Designing an antibody against Arabidopsis POT1C

A loop arginine, met by both antibody chains, marks this site on Protection of telomeres protein 1c (POT1C) from Arabidopsis thaliana. All structures and outcomes here are computed predictions, plausible but untested by experiment.

Target sequence: MAKKRDSPKLIKIKDAIKLINQEVSLIGIVLEQREPKQCRNNDWICTLRIIDDTYPSPGLTVNVYSRTLEQLPQIKNHDDMILFTRIKMQTFDSGKRVNAACSRWVSSFALFEGEDLILHADEDTSAVFVWDGTDAPPASILAK

Starting antibody Fv: VH: QLQLQESGPGLVKPSETLSLTCTVSGGSISSGDYYWGWIRQPPGKGLEWIGEIYTSGSTYYNPSLKSRVTISVDTSKNQFSLKLSSVTAADTAVYYCARETTYDFWSYDYYFDYWGQGTLVTVSS VL: SYVLTQPPSVSVAPGQTARITCGGNNIGYKSVHWYQQPPGQAPVVVVYYDEDRPSGIPERFSGSNSGNTATLTISRVEAGDEAVYYCQVWDSSSDHYVFGGGTKLTVL

Predicted starting complex, target first:
């Protein structure tokens, strides 16, 4: 199946890990966040491990970059959800491992606080969003 | 599999230039997001980073050595080189070449994943 | 220049756990890489980015980093683990790599 690379279509993590060197959009539950680090160029990185219903273990590692420490995702609970738009799938460790990069130039993220609610729309490769009634952003965030 | 091999004279006279070459096999210097580095170790002492060169030619040098160090790359021979000028006995060490890799496209955080076997250079009259 | 402090030596019995520390001011904000250098051999990376292992490095090698201390932990130590272990960070204030002084692990 030819992937529509310029589309903001959400896909499942099991499919994303096959799309090396491609930009994908996906949503997941944050299982862990590693301590923020300062990069060689003085940007900031934090490393998240996220899962969805198709890839509950071991999860997908996503490296999130920002100019400042305060702009990194502020994960409060292990059940928080994060939407990534246009993150780059890549390999490392001589091609044996897969992660993703959320750059500060091309990618974006939206963090949703709350412990439940995955909205299942069509059960295709699109992710389903569930709204927990907090100040979660409107549907226009999905267009990013 | 990627391999790195240092070559060059094992004996250099004081005040002269130490010149080493690292030959890379099983991979290409001109591909990927790698730095190519030099590290030295005086006998019985710890590791000291000398400097590195990126595939595009950008360099970083240890501030304590920067005035005397040049690192260069020759992609046609799949080699990179170290020149250290005005050597003294303090420059006697085992010299290692190494590749530096990263864990993602946007990372600026590199580590040394392949090392040469090292070559001893003695600075003596 | 950024300073990394390692103990000069650590001794452990076979089968026990060795812990090798690397101290530095706010080292928890830096990525720490660990190298094993067996006697007479070139270094080999055993842990990168604080806690990750390259392929081929046994799970008994692990790392942690928070506050002012990074730690390399080797569980079920074997005689073949005898080596000098170096920690390494990037010093962004002067744009160079810094190695710790090395810790000699002896297996008794």
């Amino acid at each position: 199946m030819a992937k529509k690379r310029d589309s903001p279509k959400l896909i499942k993590i099991k499919d994303a890990i096959k799309l090396i060197n491609q930009e994908v959009s996906l949503i997941g539950i944050v299982l862990e966040q590693r301590e923020p680090k300062q990069c060689r160029n003085n940007d900031w990185i934090c490393t998240l491990r996220i899962i969805d219903d198709t890839y509950p273990s071991p999860g997908l590692t996503v490296n999130v970059y920002s100019r400042t420490l305060e702009q990194l995702p502020q994960i409060k609970n292990h059940d928080d959800m994060i939407l990534f738009t246009r993150i780059k799938m890549q390999t490392f460790d001589s091609g044996k491992r897969v992660n993703a990069a959320c750059s500060r130039w091309v990618s974006s993220f939206a963090l949703f606080e709350g412990e439940d609610l995955i909205l299942h729309a069509d059960e295709d490769t699109s992710a389903v969003f569930v709204w927990d009634g907090t100040d979660a952003p409107p549907a226009s965030i999905l267009a990013k | 599999q990627l391999q790195l091999q240092e070559s060059g004279p094992g004996l250099v006279k004081p005040s002269e230039t130490l010149s080493l070459t690292c030959t890379v096999s099983g991979g290409s210097i001109s591909s990927g997001d790698y730095y190519w580095g030099w590290i030295r170790q005086p006998p019985g002492k710890g590791l000291e980073w000398i400097g590195e060169i990126y595939t595009s030619g950008s360099t970083y040098y240890n501030p304590s050595l920067k005035s005397r160090v040049t690192i260069s790359v020759d992609t046609s021979k799949n080699q990179f080189s170290l020149k250290l000028s005005s050597v003294t006995a303090a420059d006697t060490a085992v010299y290692y070449c190494a590749r530096e890799t990263t864990y993602d496209f946007w990372s600026y955080d590199y580590y040394f994943d392949y090392w040469g076997q090292g070559t001893l250079v003695t600075v003596s009259s | 220049s950024y300073v990394l402090t390692q103990p000069p030596s650590v001794s452990v019995a076979p089968g026990q756990t060795a812990r090798i520390t690397c101290g530095g001011n706010n080292i928890g904000y830096k990525s720490v890489h660990w190298y094993q250098q067996p006697p007479g051999q070139a270094p080999v990376v055993v842990v990168y980015y604080d806690e990750d292992r390259p392929s081929g490095i046994p799970e008994r090698f692990s790392g942690s980093n928070s506050g002012n201390t990074a730690t390399l932990t080797i569980s079920r130590v074997e005689a073949g683990d005898e080596a000098v272990y170096y920690c390494q960070v990037w010093d962004s204030s002067s744009d160079h790599y810094v190695f710790g002084g090395g810790t000699k692990l002896t297996v008794l």

Numbering is sequential along each chain. H: and L: mark the antibody's heavy and light chains, while target residues, including that arginine, Arg40, have no prefix. Each round mutates the template, the best design so far.

1. What follows from H:D104N + L:I27V + L:W90Q? H:Asp104 in CDR-H3 hydrogen-bonds to Asn63 and Tyr65, L:Ile27 grazes Lys37, and L:Trp90 lies against Arg40. The modelled interface deteriorates sharply, so the template stays. No reliable pose emerges, leaving the cause unclear.

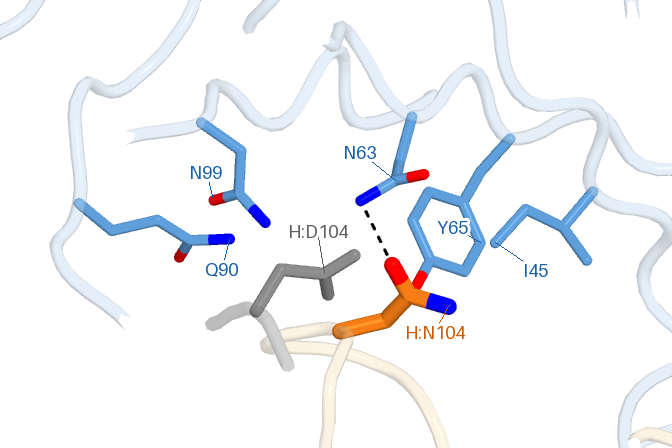
H:D104N is shown near Asn63, Tyr65 and Gln90, with the old side chain gray, the new one orange and target residues blue. Here and below, any dashes link polar atoms that lie close in one sampled model; some don't hold up in repeat predictions, and the text doesn't count them.

2. How does H:W106Y + L:E51W + L:S55W + L:W90F fare? H:Trp106 touches Tyr65, Ala101, Ser103 and Trp105, L:Glu51 pairs with Arg34, L:Ser55 hydrogen-bonds to Asp93, and L:Trp90 meets Arg40. The modelled interface deteriorates, and the set is dropped. All the new rings find contacts, but losing the L:Glu51 salt bridge and the Asp93 bonds may outweigh that packing.

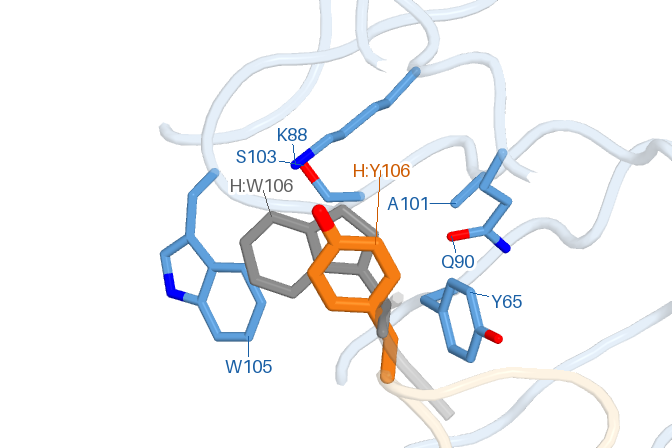
H:W106Y appears with Tyr65, Ala101 and Trp105.

3. What does H:G32S + H:D33S + H:F105E + H:Y108G do? The CDR-H1 pair lacks steady contacts, H:Phe105 bonds to Gln90 through its backbone, and H:Tyr108 rests against Arg40 and Asn41. The modelled interface improves, giving a new template. H:Gly108 keeps a backbone bond to Arg40, while the others make no lasting contact. The contacts do not explain the gain.

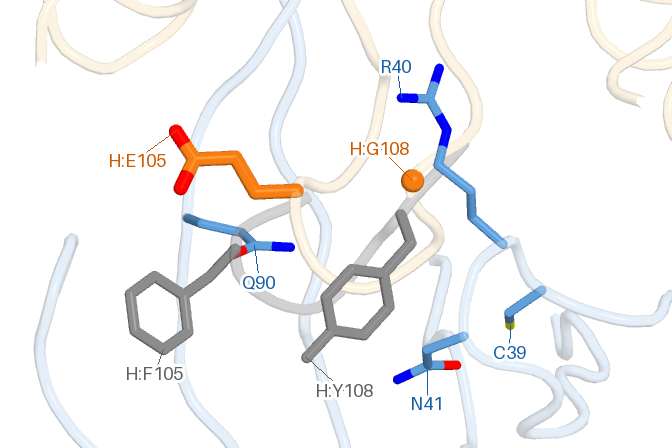
H:Y108G + H:F105E is drawn with Arg40, Asn41 and Gln90.

4. What comes of H:Y103S + H:W106S + H:D109Y + H:Y111W + L:Y49S? H:Tyr103 touches Phe92, H:Trp106 meets Tyr65 and Trp105, and L:Tyr49 engages Arg34 and Thr47; the others lack steady contacts. This set improves the modelled interface and is kept. The serines retain reduced or similar contacts, H:Tyr109 reaches Lys37, and H:Asp104 gains a bond to Asn63. These additions may help, but no mutation is isolated.

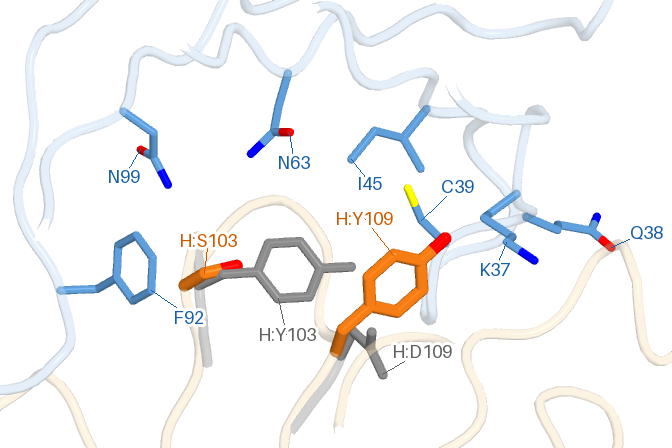
H:Y103S + H:D109Y appears with Lys37, Phe92 and Asn99.

5. How does the template respond to H:S103Y + H:G108Q + H:Y109N + L:K30T? H:Ser103 contacts Phe92 and Asn99, H:Gly108 brushes Arg40, and H:Tyr109 and L:Lys30 meet Lys37. The modelled interface holds level, and the template stays. New packing by H:Tyr103 and H:Gln108 may offset losses, including Lys37 contact at H:Asn109. L:Thr30 preserves the backbone bond to Lys37.

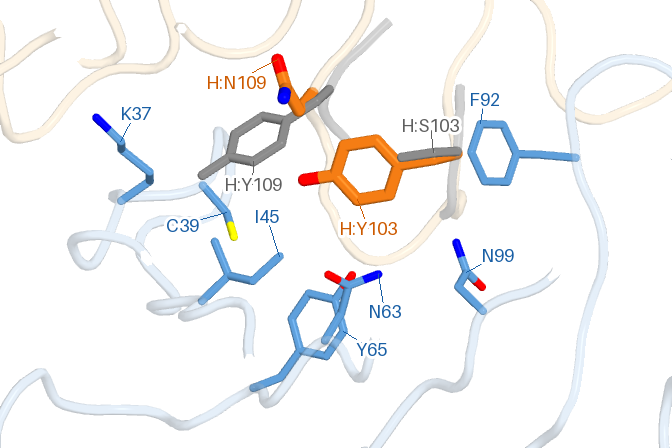
H:S103Y + H:Y109N is shown with Lys37, Ile45 and Phe92.

6. What happens with H:D104Q + H:Y110W + L:G28Y + L:D52Q? H:Asp104 bonds to Asn63, Tyr65 and Gln90, H:Tyr110 grazes Arg40, the L:Gly28 backbone bonds to Lys37, and L:Asp52 pairs with Arg34. The modelled interface deteriorates severely, and nothing is kept. No dependable pose remains. As in round 1, H:Asp104 is replaced, suggesting that its short, charged side chain matters, though the other mutations could be responsible.

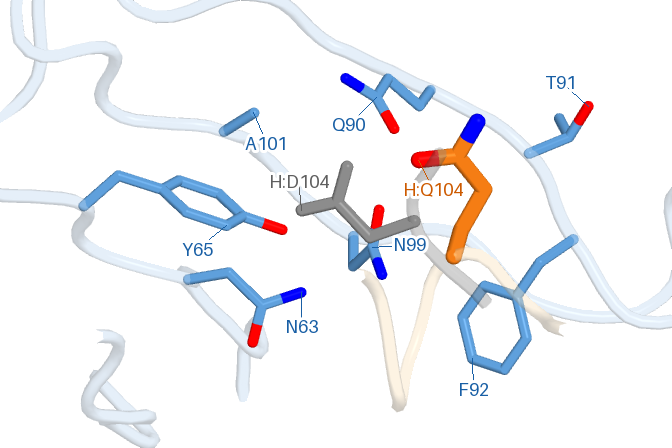
H:D104Q appears beside Asn63, Tyr65 and Gln90.

7. Where does H:G27D + H:T55H + H:S103F + H:S106W + L:S49Y lead? The first two positions lack steady contacts; the serines touch Phe92, Tyr65 and, faintly, Arg34, respectively. A slight improvement in the modelled interface makes this the template. H:Phe103 adds Ile45 and Asn63, H:Trp106 adds Ser103 and Trp105, and L:Tyr49 bonds to Arg34 and Thr47. Broader packing may help, although round 4 improves while removing rings here.

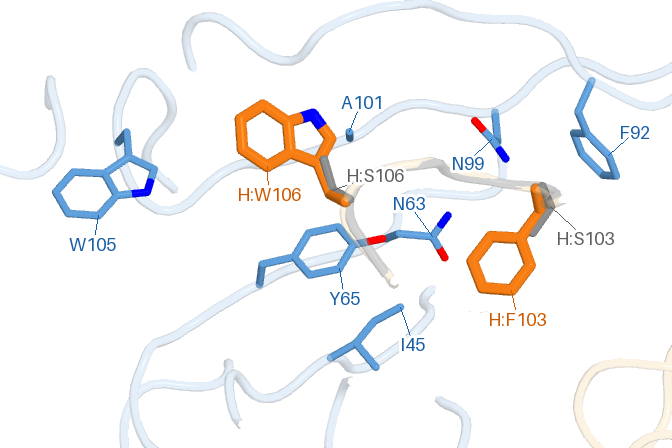
H:S103F + H:S106W is drawn with Ile45, Tyr65, Phe92 and Trp105.

8. What does H:W106F do alone, where tryptophan lies against Tyr65, Ser103 and Trp105? The modelled interface is about as good, so the template stands. Phenylalanine trades Trp105 for Lys88 and Ala101, apparently an even exchange.

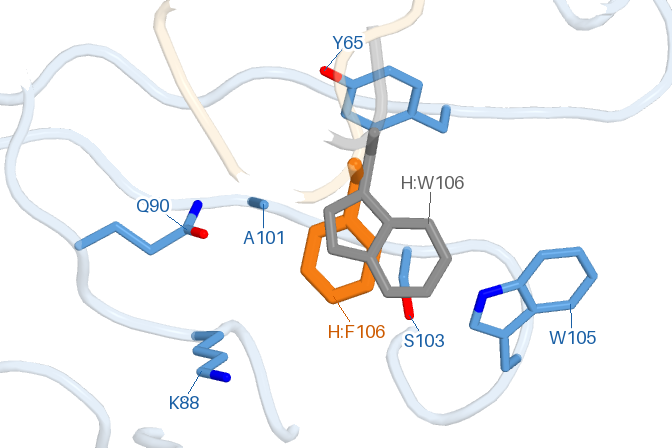
H:W106F appears with Tyr65, Lys88, Ala101 and Trp105.

9. And H:W106Y, which offers the same target residues a hydroxyl-bearing ring? Little changes in the modelled interface, and tryptophan stays. Tyrosine keeps those partners and adds Ala101, suggesting that this partly aromatic patch accepts various rings.

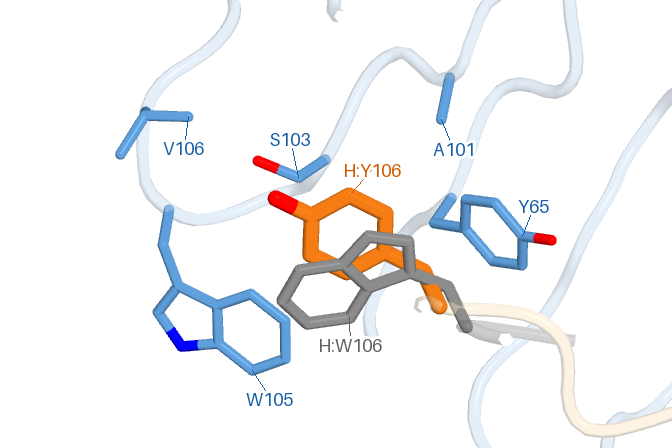
H:W106Y is shown with Tyr65, Ser103 and Trp105.

10. What is the effect of H:Y109E, where tyrosine rests on Lys37 and Cys39 and bonds to the Gln38 backbone? The modelled interface improves, and glutamate joins the template. It only brushes those residues and Ile45. Its negative charge may suit the surroundings of Lys37, although it forms no steady salt bridge.

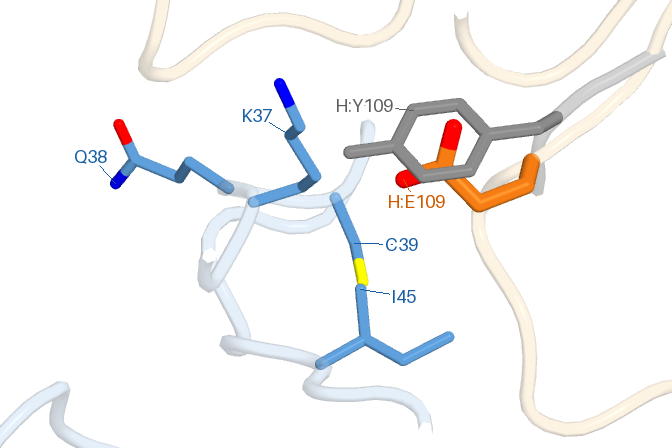
H:Y109E appears with Lys37, Gln38, Cys39 and Ile45.

11. How does H:W106Y + H:E109D compare, given tryptophan on the Tyr65 patch and glutamate skimming the Lys37 strand? The modelled interface neither improves nor deteriorates, leaving the template in place. Tyrosine swaps Trp105 for Ala101, and aspartate has no steady partner, so charge may matter more than contact there.

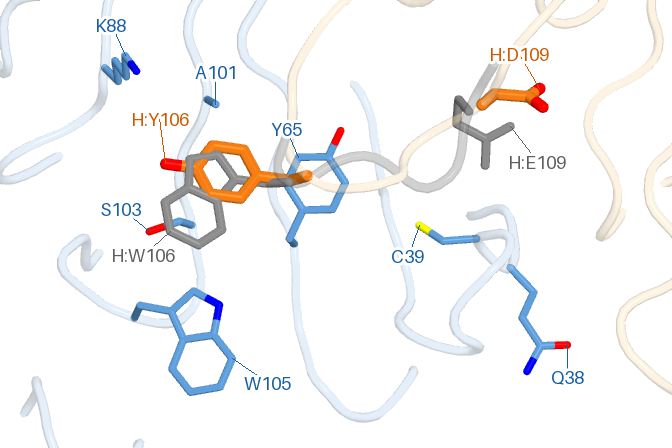
H:W106Y + H:E109D is drawn with Gln38, Cys39, Tyr65 and Trp105.

12. What about H:T101R + H:W106Y + H:E109D, which also replaces H:Thr101, a residue without steady contacts? Again the modelled interface holds level, and nothing carries forward. H:Arg101 and H:Trp111 settle against Phe92, perhaps balancing lost light-chain bonds to Arg97 and Asn42.

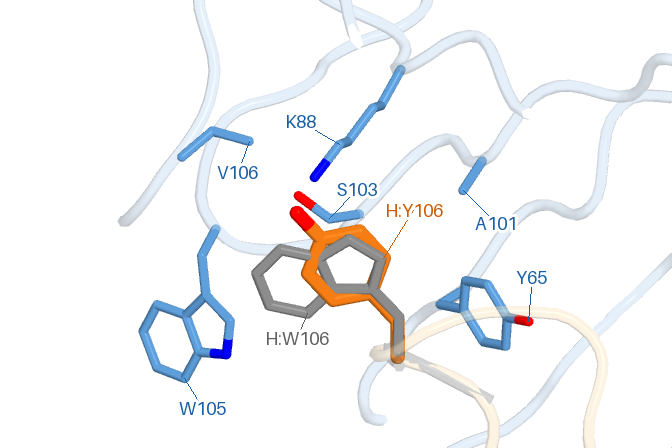
H:W106Y appears near Tyr65, Ala101 and Ser103.

13. How does H:W106Y alone fare in this template, where tryptophan still meets Tyr65, Ser103 and Trp105? With the modelled interface essentially unchanged, the template remains. Tyrosine again exchanges Trp105 for Ala101, consistent with a tolerant position.

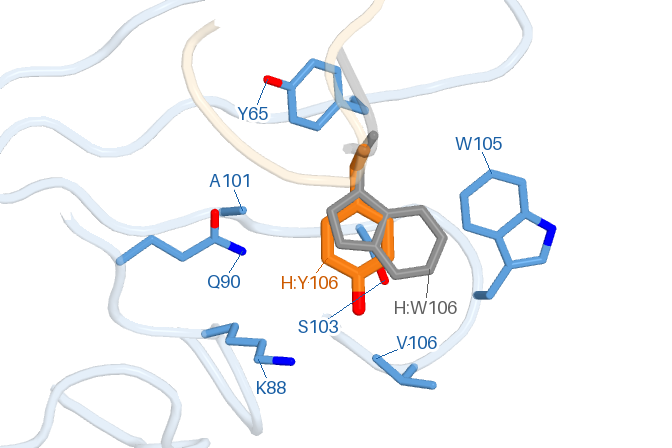
H:W106Y is shown among Tyr65, Ala101, Ser103 and Trp105.

14. What results from H:Y35D + H:G108E, where both old residues graze Arg40 and glycine also brushes Cys39? The modelled interface deteriorates greatly, and the pair is discarded. H:Glu108 lies against Arg40 and Asn41 without a salt bridge, while H:Asp35 has no steady contact. Extra acids may repel those already near Arg40, or the lost tyrosine may support the antibody's loops.

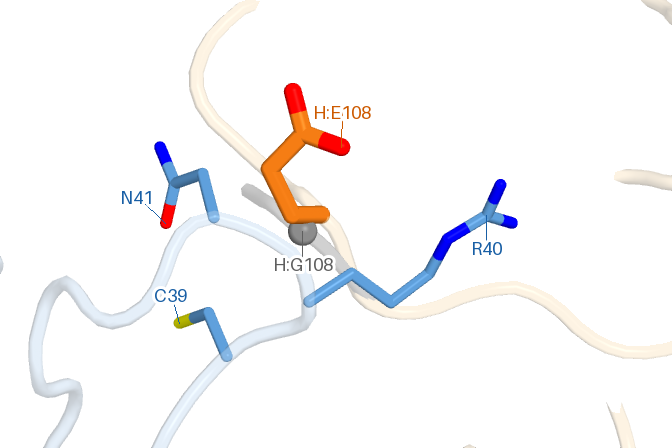
H:G108E appears with Cys39, Arg40 and Asn41.

The best design comes from round 10 and combines the mutations surviving from rounds 3, 4, 7 and 10. Its modelled interface is far better than the starting one.

Final design: VH: QLQLQESGPGLVKPSETLSLTCTVSGDSISSSSYYWGWIRQPPGKGLEWIGEIYHSGSTYYNPSLKSRVTISVDTSKNQFSLKLSSVTAADTAVYYCARETTFDEWSGEYWFDYWGQGTLVTVSS VL: SYVLTQPPSVSVAPGQTARITCGGNNIGYKSVHWYQQPPGQAPVVVVYYDEDRPSGIPERFSGSNSGNTATLTISRVEAGDEAVYYCQVWDSSSDHYVFGGGTKLTVL

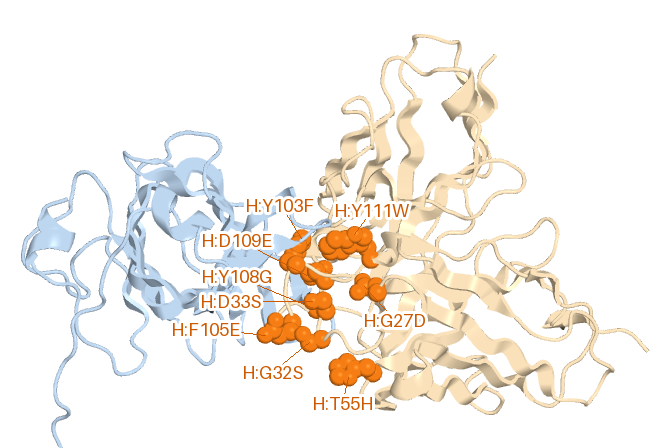
The final complex shows the target in pale blue, the antibody in pale orange and side chains differing from the start as orange spheres.

Against this target, the predictions favor acids paired with basic residues and flanked by rings. Arg40 takes salt bridges from H:Glu52 and H:Glu100, with H:Tyr110, L:Trp90 and L:Tyr97 alongside. Arg34 pairs with L:Glu51 and L:Asp52 beside L:Tyr49, Lys37 with L:Asp50, and Lys88 with H:Glu105.

In CDR-H3, they favor keeping H:Asp104 for hydrogen bonds to Tyr65 and Gln90, and an acid at H:109. Phenylalanine at H:103 covers Phe92, though serine also serves, and tryptophan, tyrosine or phenylalanine suits H:106. They disfavor sets that replace H:Asp104, exchange polar CDR-L2 contacts for tryptophans, or add acids at both H:35 and H:108, although each warning rests on combined mutations.